# Nanobody edits against the phosphocarrier protein HPr

Target, bacterial phosphocarrier protein HPr: MSEISQTVKITYESGLHARASTEFVRLAQRFEAEIKVSRSDGIGVDGKSIIAVMTLGAQLGDEIVIETVGSDAAEALEALIQLVRLDFHGV

Starting nanobody, numbered sequentially along the chain: EVQLVESGGGVVQPGGSLRLSCAASGFTISKYVLYWYRQAAGIERELIASIIFKDITLYVDSVKGRFTISRDNSENTMYLQMNSLRAEDTGLYYCTAKKLTRSTTITLEGAYWGQGTLVTVSS

Structure prediction before any mutation:
């Protein structure tokens, strides 16, 4: 099964902190796709695990790579990219 | 031909409400990701709301709780309900639609754009 991915820069002032990670994971869990998140050259973590996403430690200005596989992979990727670009609704 | 036509803009007092419409022709909106952008004078267009498959809605913080994006697939039209309007909401509002394609690397097709509808919030 093909995977798709996209890199996105963290523009949220607080970075991928606990609340932002929670919002990311809550959105990710609405999709059937497998979701992995990594720092630019790091090992991917489970994008549906709050602890895993928090552990990435991504801060303002860092890039993350979001990777999705599954029947709704394109929808999942677009949704998560837009969440990051919208600074996690300012949580 | 493919068109998106925004309407519903106008002049309104602070605290007021407007409902913007984005009517699509030449394609079926149910198969697209839909967005609202706004542009104030001298500023780049800002993404303010999106509606994705399964009616997932996303908002920029400055409009969250005040604006509601929705769509009516039977009328092939997207809406933006704007409540509690502020002077900072003044601007030209655009709708757009993107069709997602699936491959080994996602390629988002170029969005269709309308000409915009002007919203002015002033006393």
């Amino acid at each position: 099964m093909s995977e798709i991915s996209q890199t996105v820069k963290i523009t949220y002032e607080s970075g991928l902190h606990a609340r932002a990670s929670t919002e990311f994971v809550r959105l990710a869990q609405r999709f059937e796709a497998e979701i992995k998140v990594s720092r630019s050259d790091g090992i991917g973590v489970d994008g549906k695990s709050i602890i895993a996403v928090m552990t990435l430690g991504a801060q303002l200005g860092d890039e993350i790579v979001i990777e999705t596989v599954g029947s709704d992979a394109a929808e999942a990727l677009e949704a998560l990219i837009q969440l990051v670009r919208l600074d996690f609704h300012g949580v | 031909e493919v068109q998106l036509v925004e309407s519903g803009g106008g002049v309104v007092q602070p605290g007021g409400s407007l409902r913007l419409s984005c009517a699509a022709s030449g394609f079926t909106i149910s198969k697209y990701v839909l967005y609202w952008y706004r542009q104030a004078a001298g500023i780049e267009r800002e993404l303010i709301a999106s509606i994705i498959f399964k009616d997932i809605t996303l908002y920029v913080d400055s409009v969250k709780g005040r604006f509601t994006i929705s769509r009516d697939n039977s009328e092939n039209t997207m809406y933006l309900q704007m409540n509690s309007l502020r002077a900072e909401d003044t601007g030209l509002y655009y709708c757009t639609a993107k069709k997602l394609t699936r491959s080994t690397t996602i390629t988002l097709e170029g969005a269709y754009w309308g000409q915009g509808t002007l919203v002015t919030v002033s006393s």

All structures and effects on binding described here were computed predictions rather than measurements.

## Round 1: V33N/I106F

The double edit V33N/I106F was predicted to weaken binding. In the starting nanobody, V33 of CDR1 rested against target E78, and I106 of CDR3 against target I4, A74 and L77. With a polar amide at the first position and a larger aromatic ring at the second, the binder could not be placed reliably. Either edit could have been responsible, and the starting design remained the parent sequence.

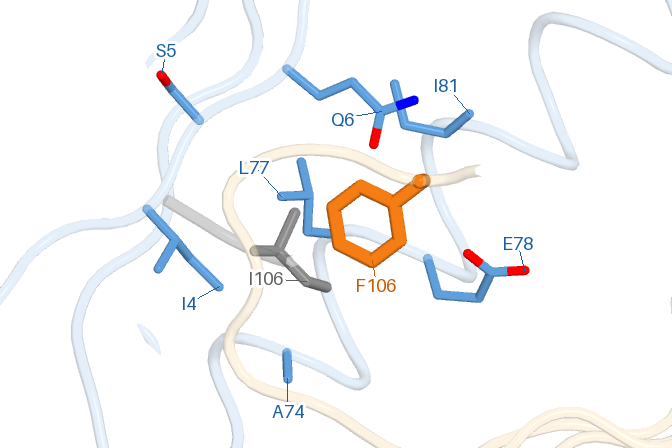
I106F is overlaid on the parent pose near target I4, A74 and L77, with the old side chain gray, the new one orange and target residues blue. The close-ups each come from a single predicted structure, whose polar contacts are dashed; the description keeps to bonds found in a majority of the models.

## Round 2: T105V

Predicted binding improved with T105V. The CDR3 threonine had only grazed target I4, whereas valine settled against the helical target residues A74 and L77. Valine has a methyl in place of threonine's hydroxyl, which probably suited this nonpolar patch without adding much bulk. Binder R102 also gained contact with target I4, and the backbone of binder I106 formed a hydrogen bond to target E78, although binder Y35 lost contact with target Q82. This variant became the parent sequence.

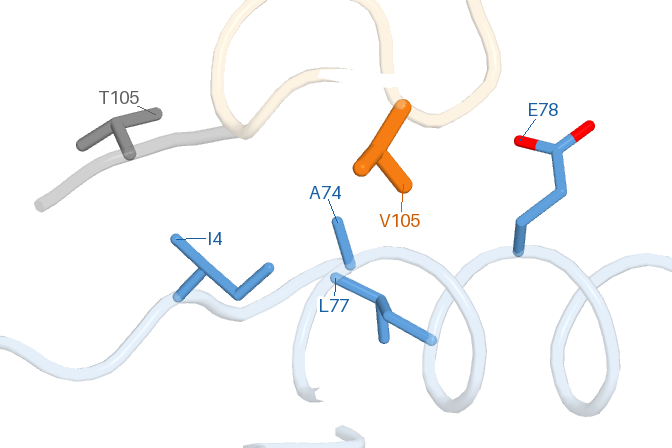
T105V is shown in the variant's pose beside target I4, A74, L77 and E78.

## Round 3: S50R/R102S

S50R/R102S ranked far lower than the parent sequence and was dropped. S50 in CDR2 had made no consistent contact, while R102 in CDR3 had lain against target I4 and hydrogen-bonded to the backbone of target S2. No dependable complex emerged. Crowding by the new arginine and loss of the old one's reach were both plausible causes.

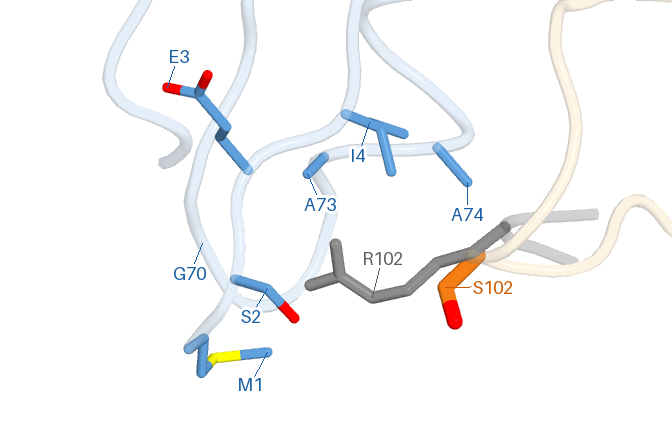
R102S is superimposed on the parent pose near target S2, E3 and I4.

## Round 4: K98D

K98D was expected to reduce affinity sharply and was not kept. The CDR3 lysine had formed a salt bridge with target E78, and the variant had no convincing binding mode. Aspartate is shorter and negatively charged, so it probably replaced an attraction to the glutamate with repulsion.

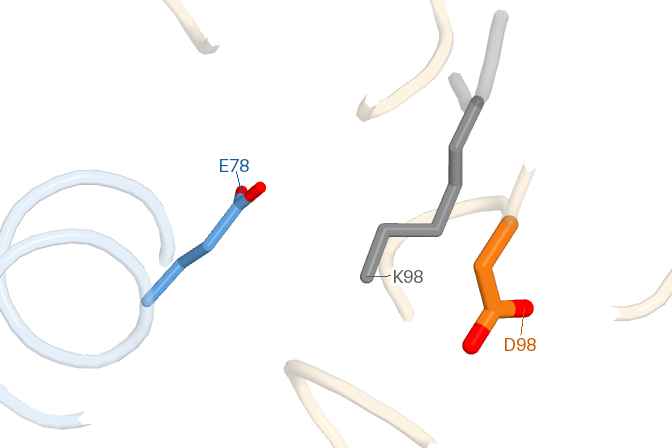
K98D is shown with target E78.

## Round 5: L58W

Predicted binding was greatly reduced by L58W, so leucine stayed. This CDR2 residue had fitted against A79 and Q82 on a target helix. With tryptophan, the binder's placement became uncertain, suggesting that the rigid double ring was too large for the site.

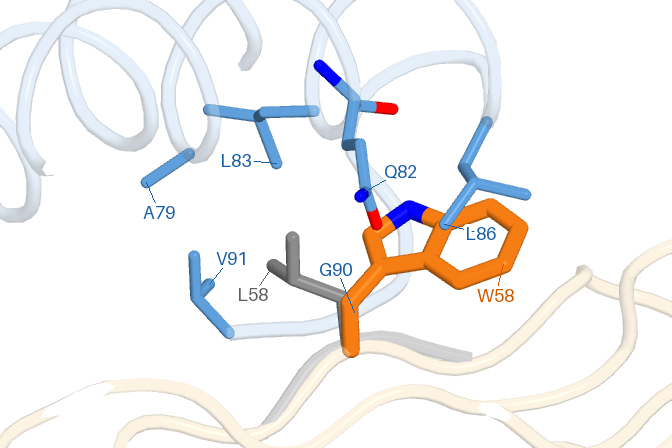
L58W is laid onto the parent pose beside target A79, Q82, L83 and L86.

## Round 6: Y59D

The CDR2 edit Y59D ranked lower and was set aside. Tyrosine had only brushed target L86 and H89, whereas aspartate hydrogen-bonded to H89 through both backbone and side chain. Binder V105 and I106 also gained contacts with target E78 and R85, respectively. These gains did not explain the decline, though a new hydrogen bond need not repay the cost of stripping water from a charged group.

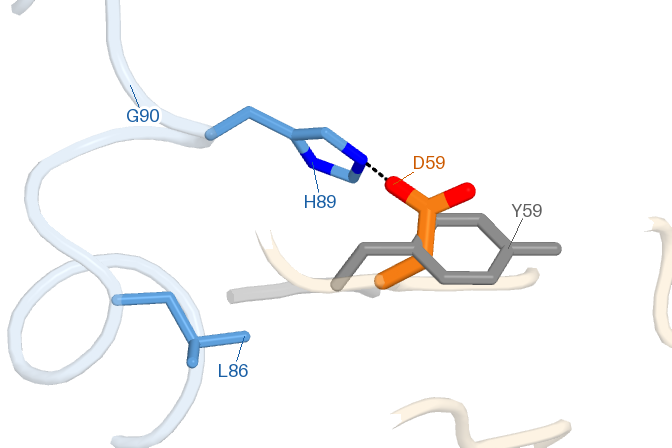
Y59D appears alongside target L86, H89 and G90.

## Round 7: I52T

I52T was predicted to weaken binding and was not adopted. The CDR2 isoleucine had touched target A79, while threonine instead lay against target E75 and hydrogen-bonded to it. Binder K54 gained a salt bridge to target D72 and contact with E75, and binder L58 reached target L83, but the backbone bond from binder I106 to target E78 disappeared. The additions apparently failed to offset that bond and the lost nonpolar contact.

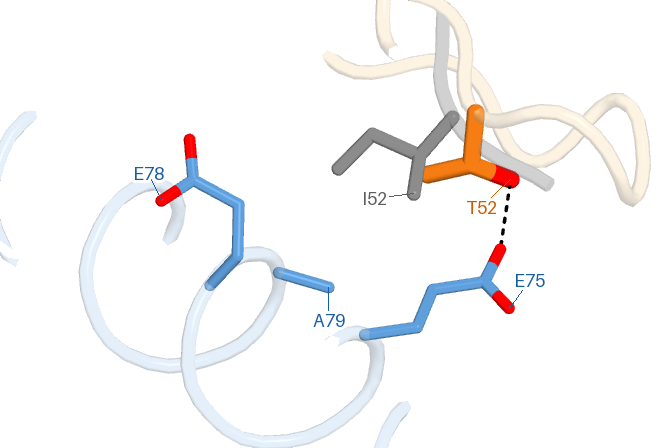
I52T is drawn with target E75, E78 and A79.

## Round 8: I56D

A large loss of predicted binding followed I56D, and the parent sequence stood. In CDR2, isoleucine had nestled against target L27, R30 and F31, but the aspartate variant yielded no trustworthy complex. Despite the nearby arginine, this patch seemed to favor a hydrocarbon side chain over a carboxylate.

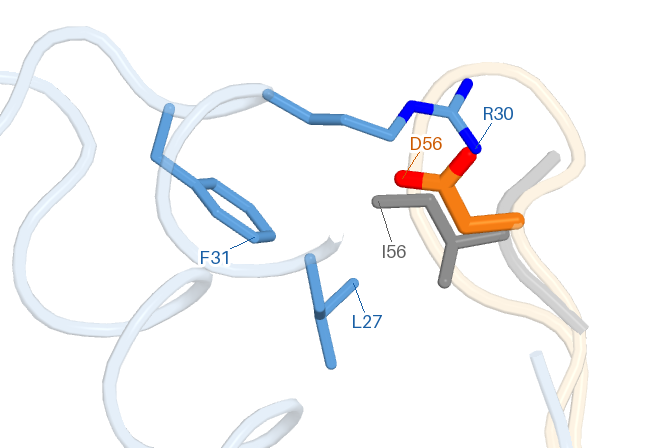
I56D is overlaid on the parent pose against target L27, R30 and F31.

## Round 9: R102Y

R102Y was expected to reduce affinity, so arginine was retained. Tyrosine preserved this CDR3 position's contact with target I4 but lost the hydrogen bond to the backbone of target S2. Binder V105 gained contact with target E78. Arginine's long, flexible side chain was probably better able to bring a hydrogen-bond donor to the target's N-terminal segment.

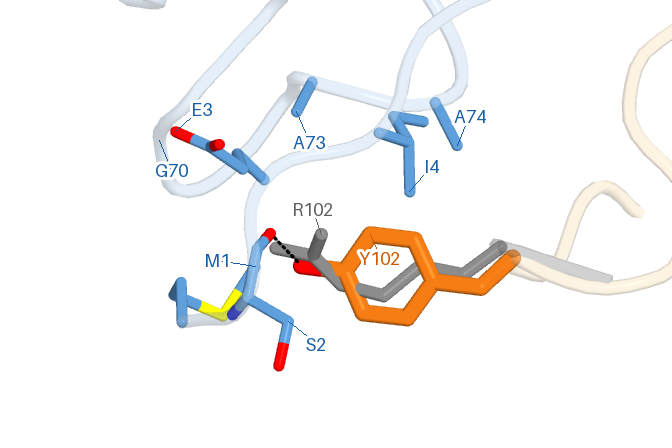
R102Y is shown near target S2, E3 and I4.

## Round 10: K54D/L100T

The pair K54D/L100T ranked far lower and was discarded. K54 in CDR2 had bonded through its backbone to target R30, and L100 in CDR3 had covered target A74, E75 and E78. The variant's position on HPr was unresolved. Added negative charge near an acidic surface, a smaller nonpolar contact, or both might have accounted for the loss.

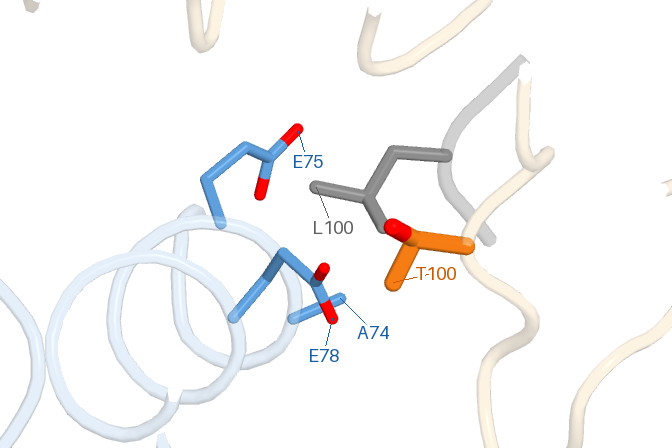
L100T is displayed beside target A74, E75 and E78.

## Round 11: L58F

With L58F, predicted binding was reduced, and leucine again stayed. Phenylalanine kept the contacts with target A79 and Q82 and added L27, L83, L86 and H89. However, the binder's framework residues V60 and K64 lost touch with target L86 and H89, respectively. Together with the larger penalty for tryptophan, this suggested that extra bulk here disturbed the surrounding fit.

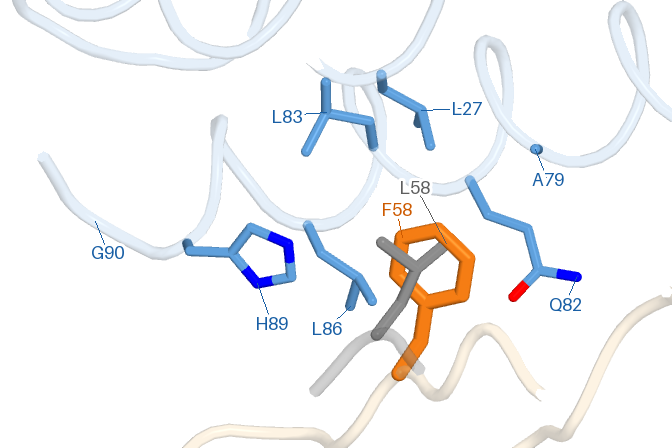
L58F is shown among target L27, A79, Q82, L83, L86 and H89.

## Round 12: Y59L/V105F

Y59L/V105F was predicted to weaken binding substantially and went no further. Binder Y59 had only skimmed target L86 and H89, while binder V105 had sat against target A74 and L77. No reliable arrangement was found for the variant. Phenylalanine may have overfilled the valine's site, but the loss of tyrosine could also have mattered.

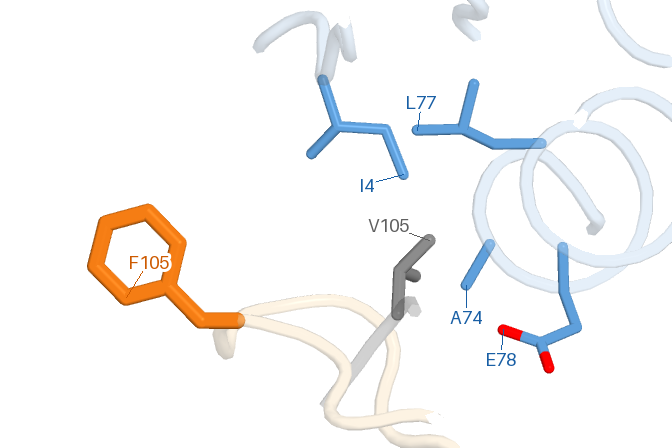
V105F is superimposed on the parent pose near target I4, A74, L77 and E78.

## Round 13: Y35R/R102Y

Predicted binding fell steeply with Y35R/R102Y, leaving the parent sequence in place. Y35 in CDR1 had hydrogen-bonded to target E78, and binder R102 had engaged target S2 and I4. The new complex was too uncertain to interpret. Because R102Y alone had cost less, Y35R probably added to the damage, even though its charge complemented the target glutamate.

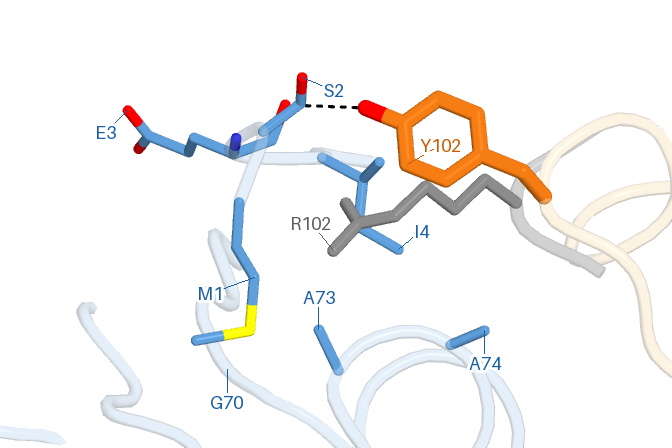
R102Y is drawn beside target S2, I4, G70 and A74.

## Round 14: I106G

I106G was expected to enhance affinity and was carried forward. The CDR3 isoleucine had contacted target Q6, E78 and I81. Glycine gave up that packing but kept the backbone hydrogen bond to target E78 and added one to R85. Neighboring binder V105 gained a backbone bond to target Q6 and contact with E78. Removing the side chain probably gave the loop the room or flexibility to present its backbone to HPr.

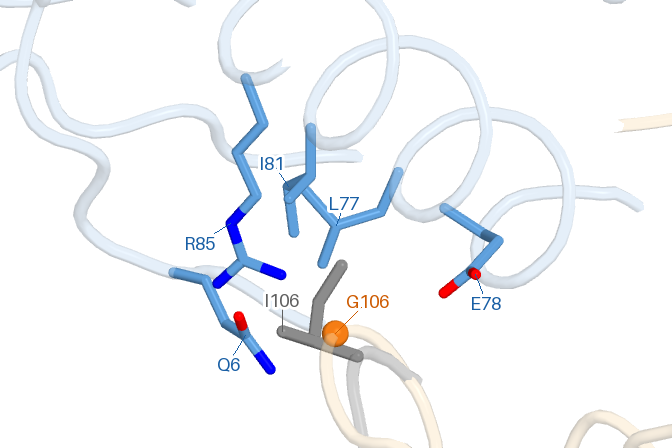
I106G is shown with target Q6, E78, I81 and R85.

## Round 15: S50L/T104N

S50L/T104N ranked higher and became the parent sequence. Where serine had lacked a steady partner, L50 in CDR2 leaned against target Q82. N104 in CDR3, like the threonine before it, made only marginal contact with target E78. Binder I52 gained contact with target E75, and target L27 exchanged binder I56 for L58 as its partner. Added leucine packing was a plausible explanation, but neither edit was tested alone.

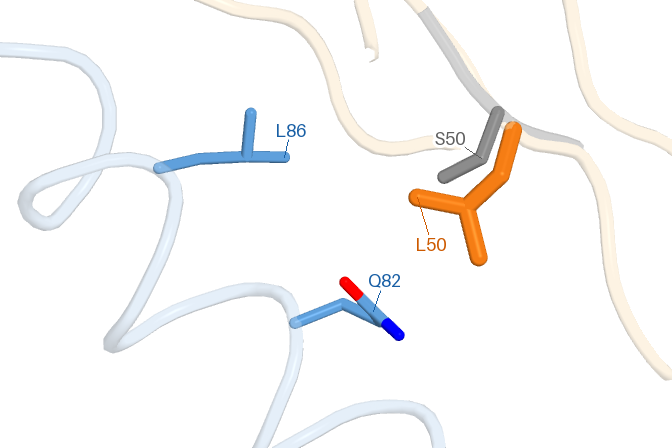
S50L appears next to target Q82 and L86.

## Round 16: Y35E/G106Y

Y35E/G106Y was expected to reduce affinity greatly and was rejected. At binder position 35, a hydrogen bond to target E78 gave way to a close approach of two negative charges. Binder Y106 hydrogen-bonded to target Q6 and contacted Q6, I81 and R85, but glycine's backbone bonds to target E78 and R85 vanished, as did that from binder V105 to target Q6. Repulsion and lost backbone bonding could each have contributed.

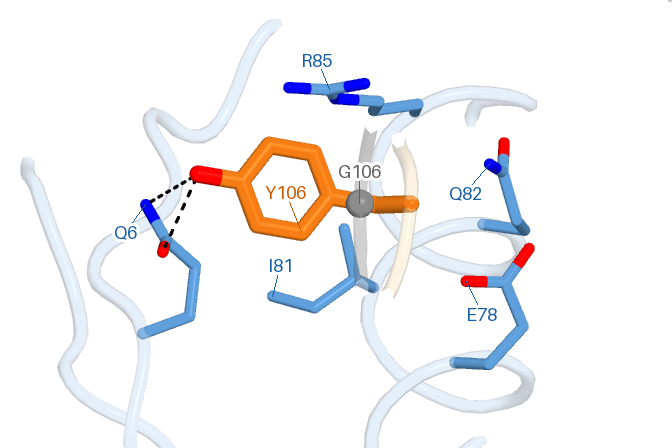
G106Y is displayed among target Q6, E78, I81 and R85.

## Round 17: R102L/G106R

The CDR3 pair R102L/G106R ranked far lower and was not retained. Binder L102 touched target S2 and I4 but could not reproduce arginine's hydrogen bonds to S2 and E3. Binder R106 rested on target Q6 without glycine's backbone bonds to E78 and R85, and binder I52 lost contact with target E78. Trading hydrogen bonds for simple contact at both edited sites probably hurt, though their shares could not be separated.

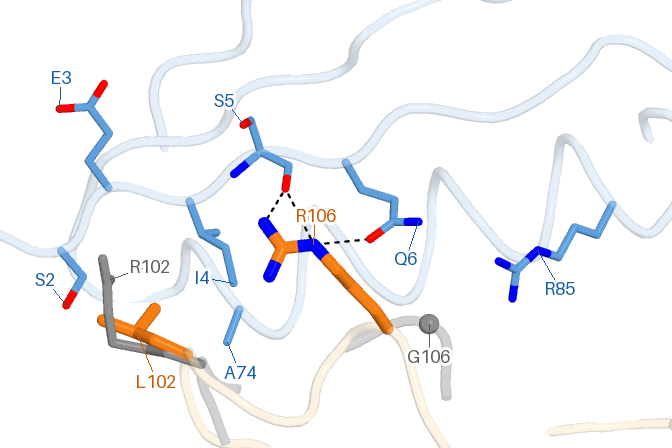
G106R and R102L are shown with target S2, E3, I4, Q6 and R85.

## The design with S50L/T104N/T105V/I106G

The best design came from round 15. It ranked far higher than the starting nanobody, and its interface was predicted with confidence.

Final sequence: EVQLVESGGGVVQPGGSLRLSCAASGFTISKYVLYWYRQAAGIERELIALIIFKDITLYVDSVKGRFTISRDNSENTMYLQMNSLRAEDTGLYYCTAKKLTRSNVGTLEGAYWGQGTLVTVSS

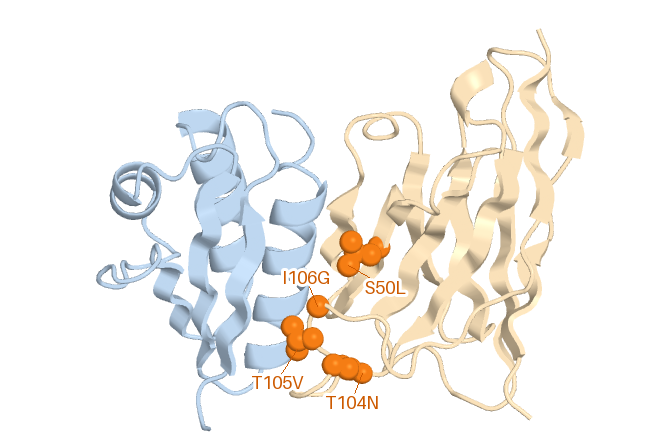
The whole final complex shows HPr in pale blue and the nanobody in pale orange, with side chains that differ from the start as orange spheres.

## What the predictions favored against HPr

The predictions favored a binder organized around target E78, which received a salt bridge from binder K98, a hydrogen bond from Y35 and a backbone bond from G106. Glycine was the best residue tried at binder position 106, apparently because the backbone did the work there. At binder position 102, arginine was preferred, probably for its hydrogen bonds to the target's N-terminal segment.

Around these polar contacts, moderately sized aliphatic side chains fared best: binder V105 on target A74 and L77, binder I56 on target R30 and F31, binder I52 on target E75 and E78, and binder L58 on target L27, A79, Q82 and L83. Binder L50 and L100 fitted the same pattern, although they were tested only in paired edits. The framework extended the interface to target L86, H89 and G90.

The predictions argued against aspartate at binder positions 56, 59 and 98, threonine at 52 and aromatic rings at 58. Less directly, paired edits warned against either charge at 35 and bulky side chains at 105 or 106. Extra contacts alone were a poor guide, and the favored designs combined a close nonpolar fit with intact hydrogen bonds and charge pairing at target E78.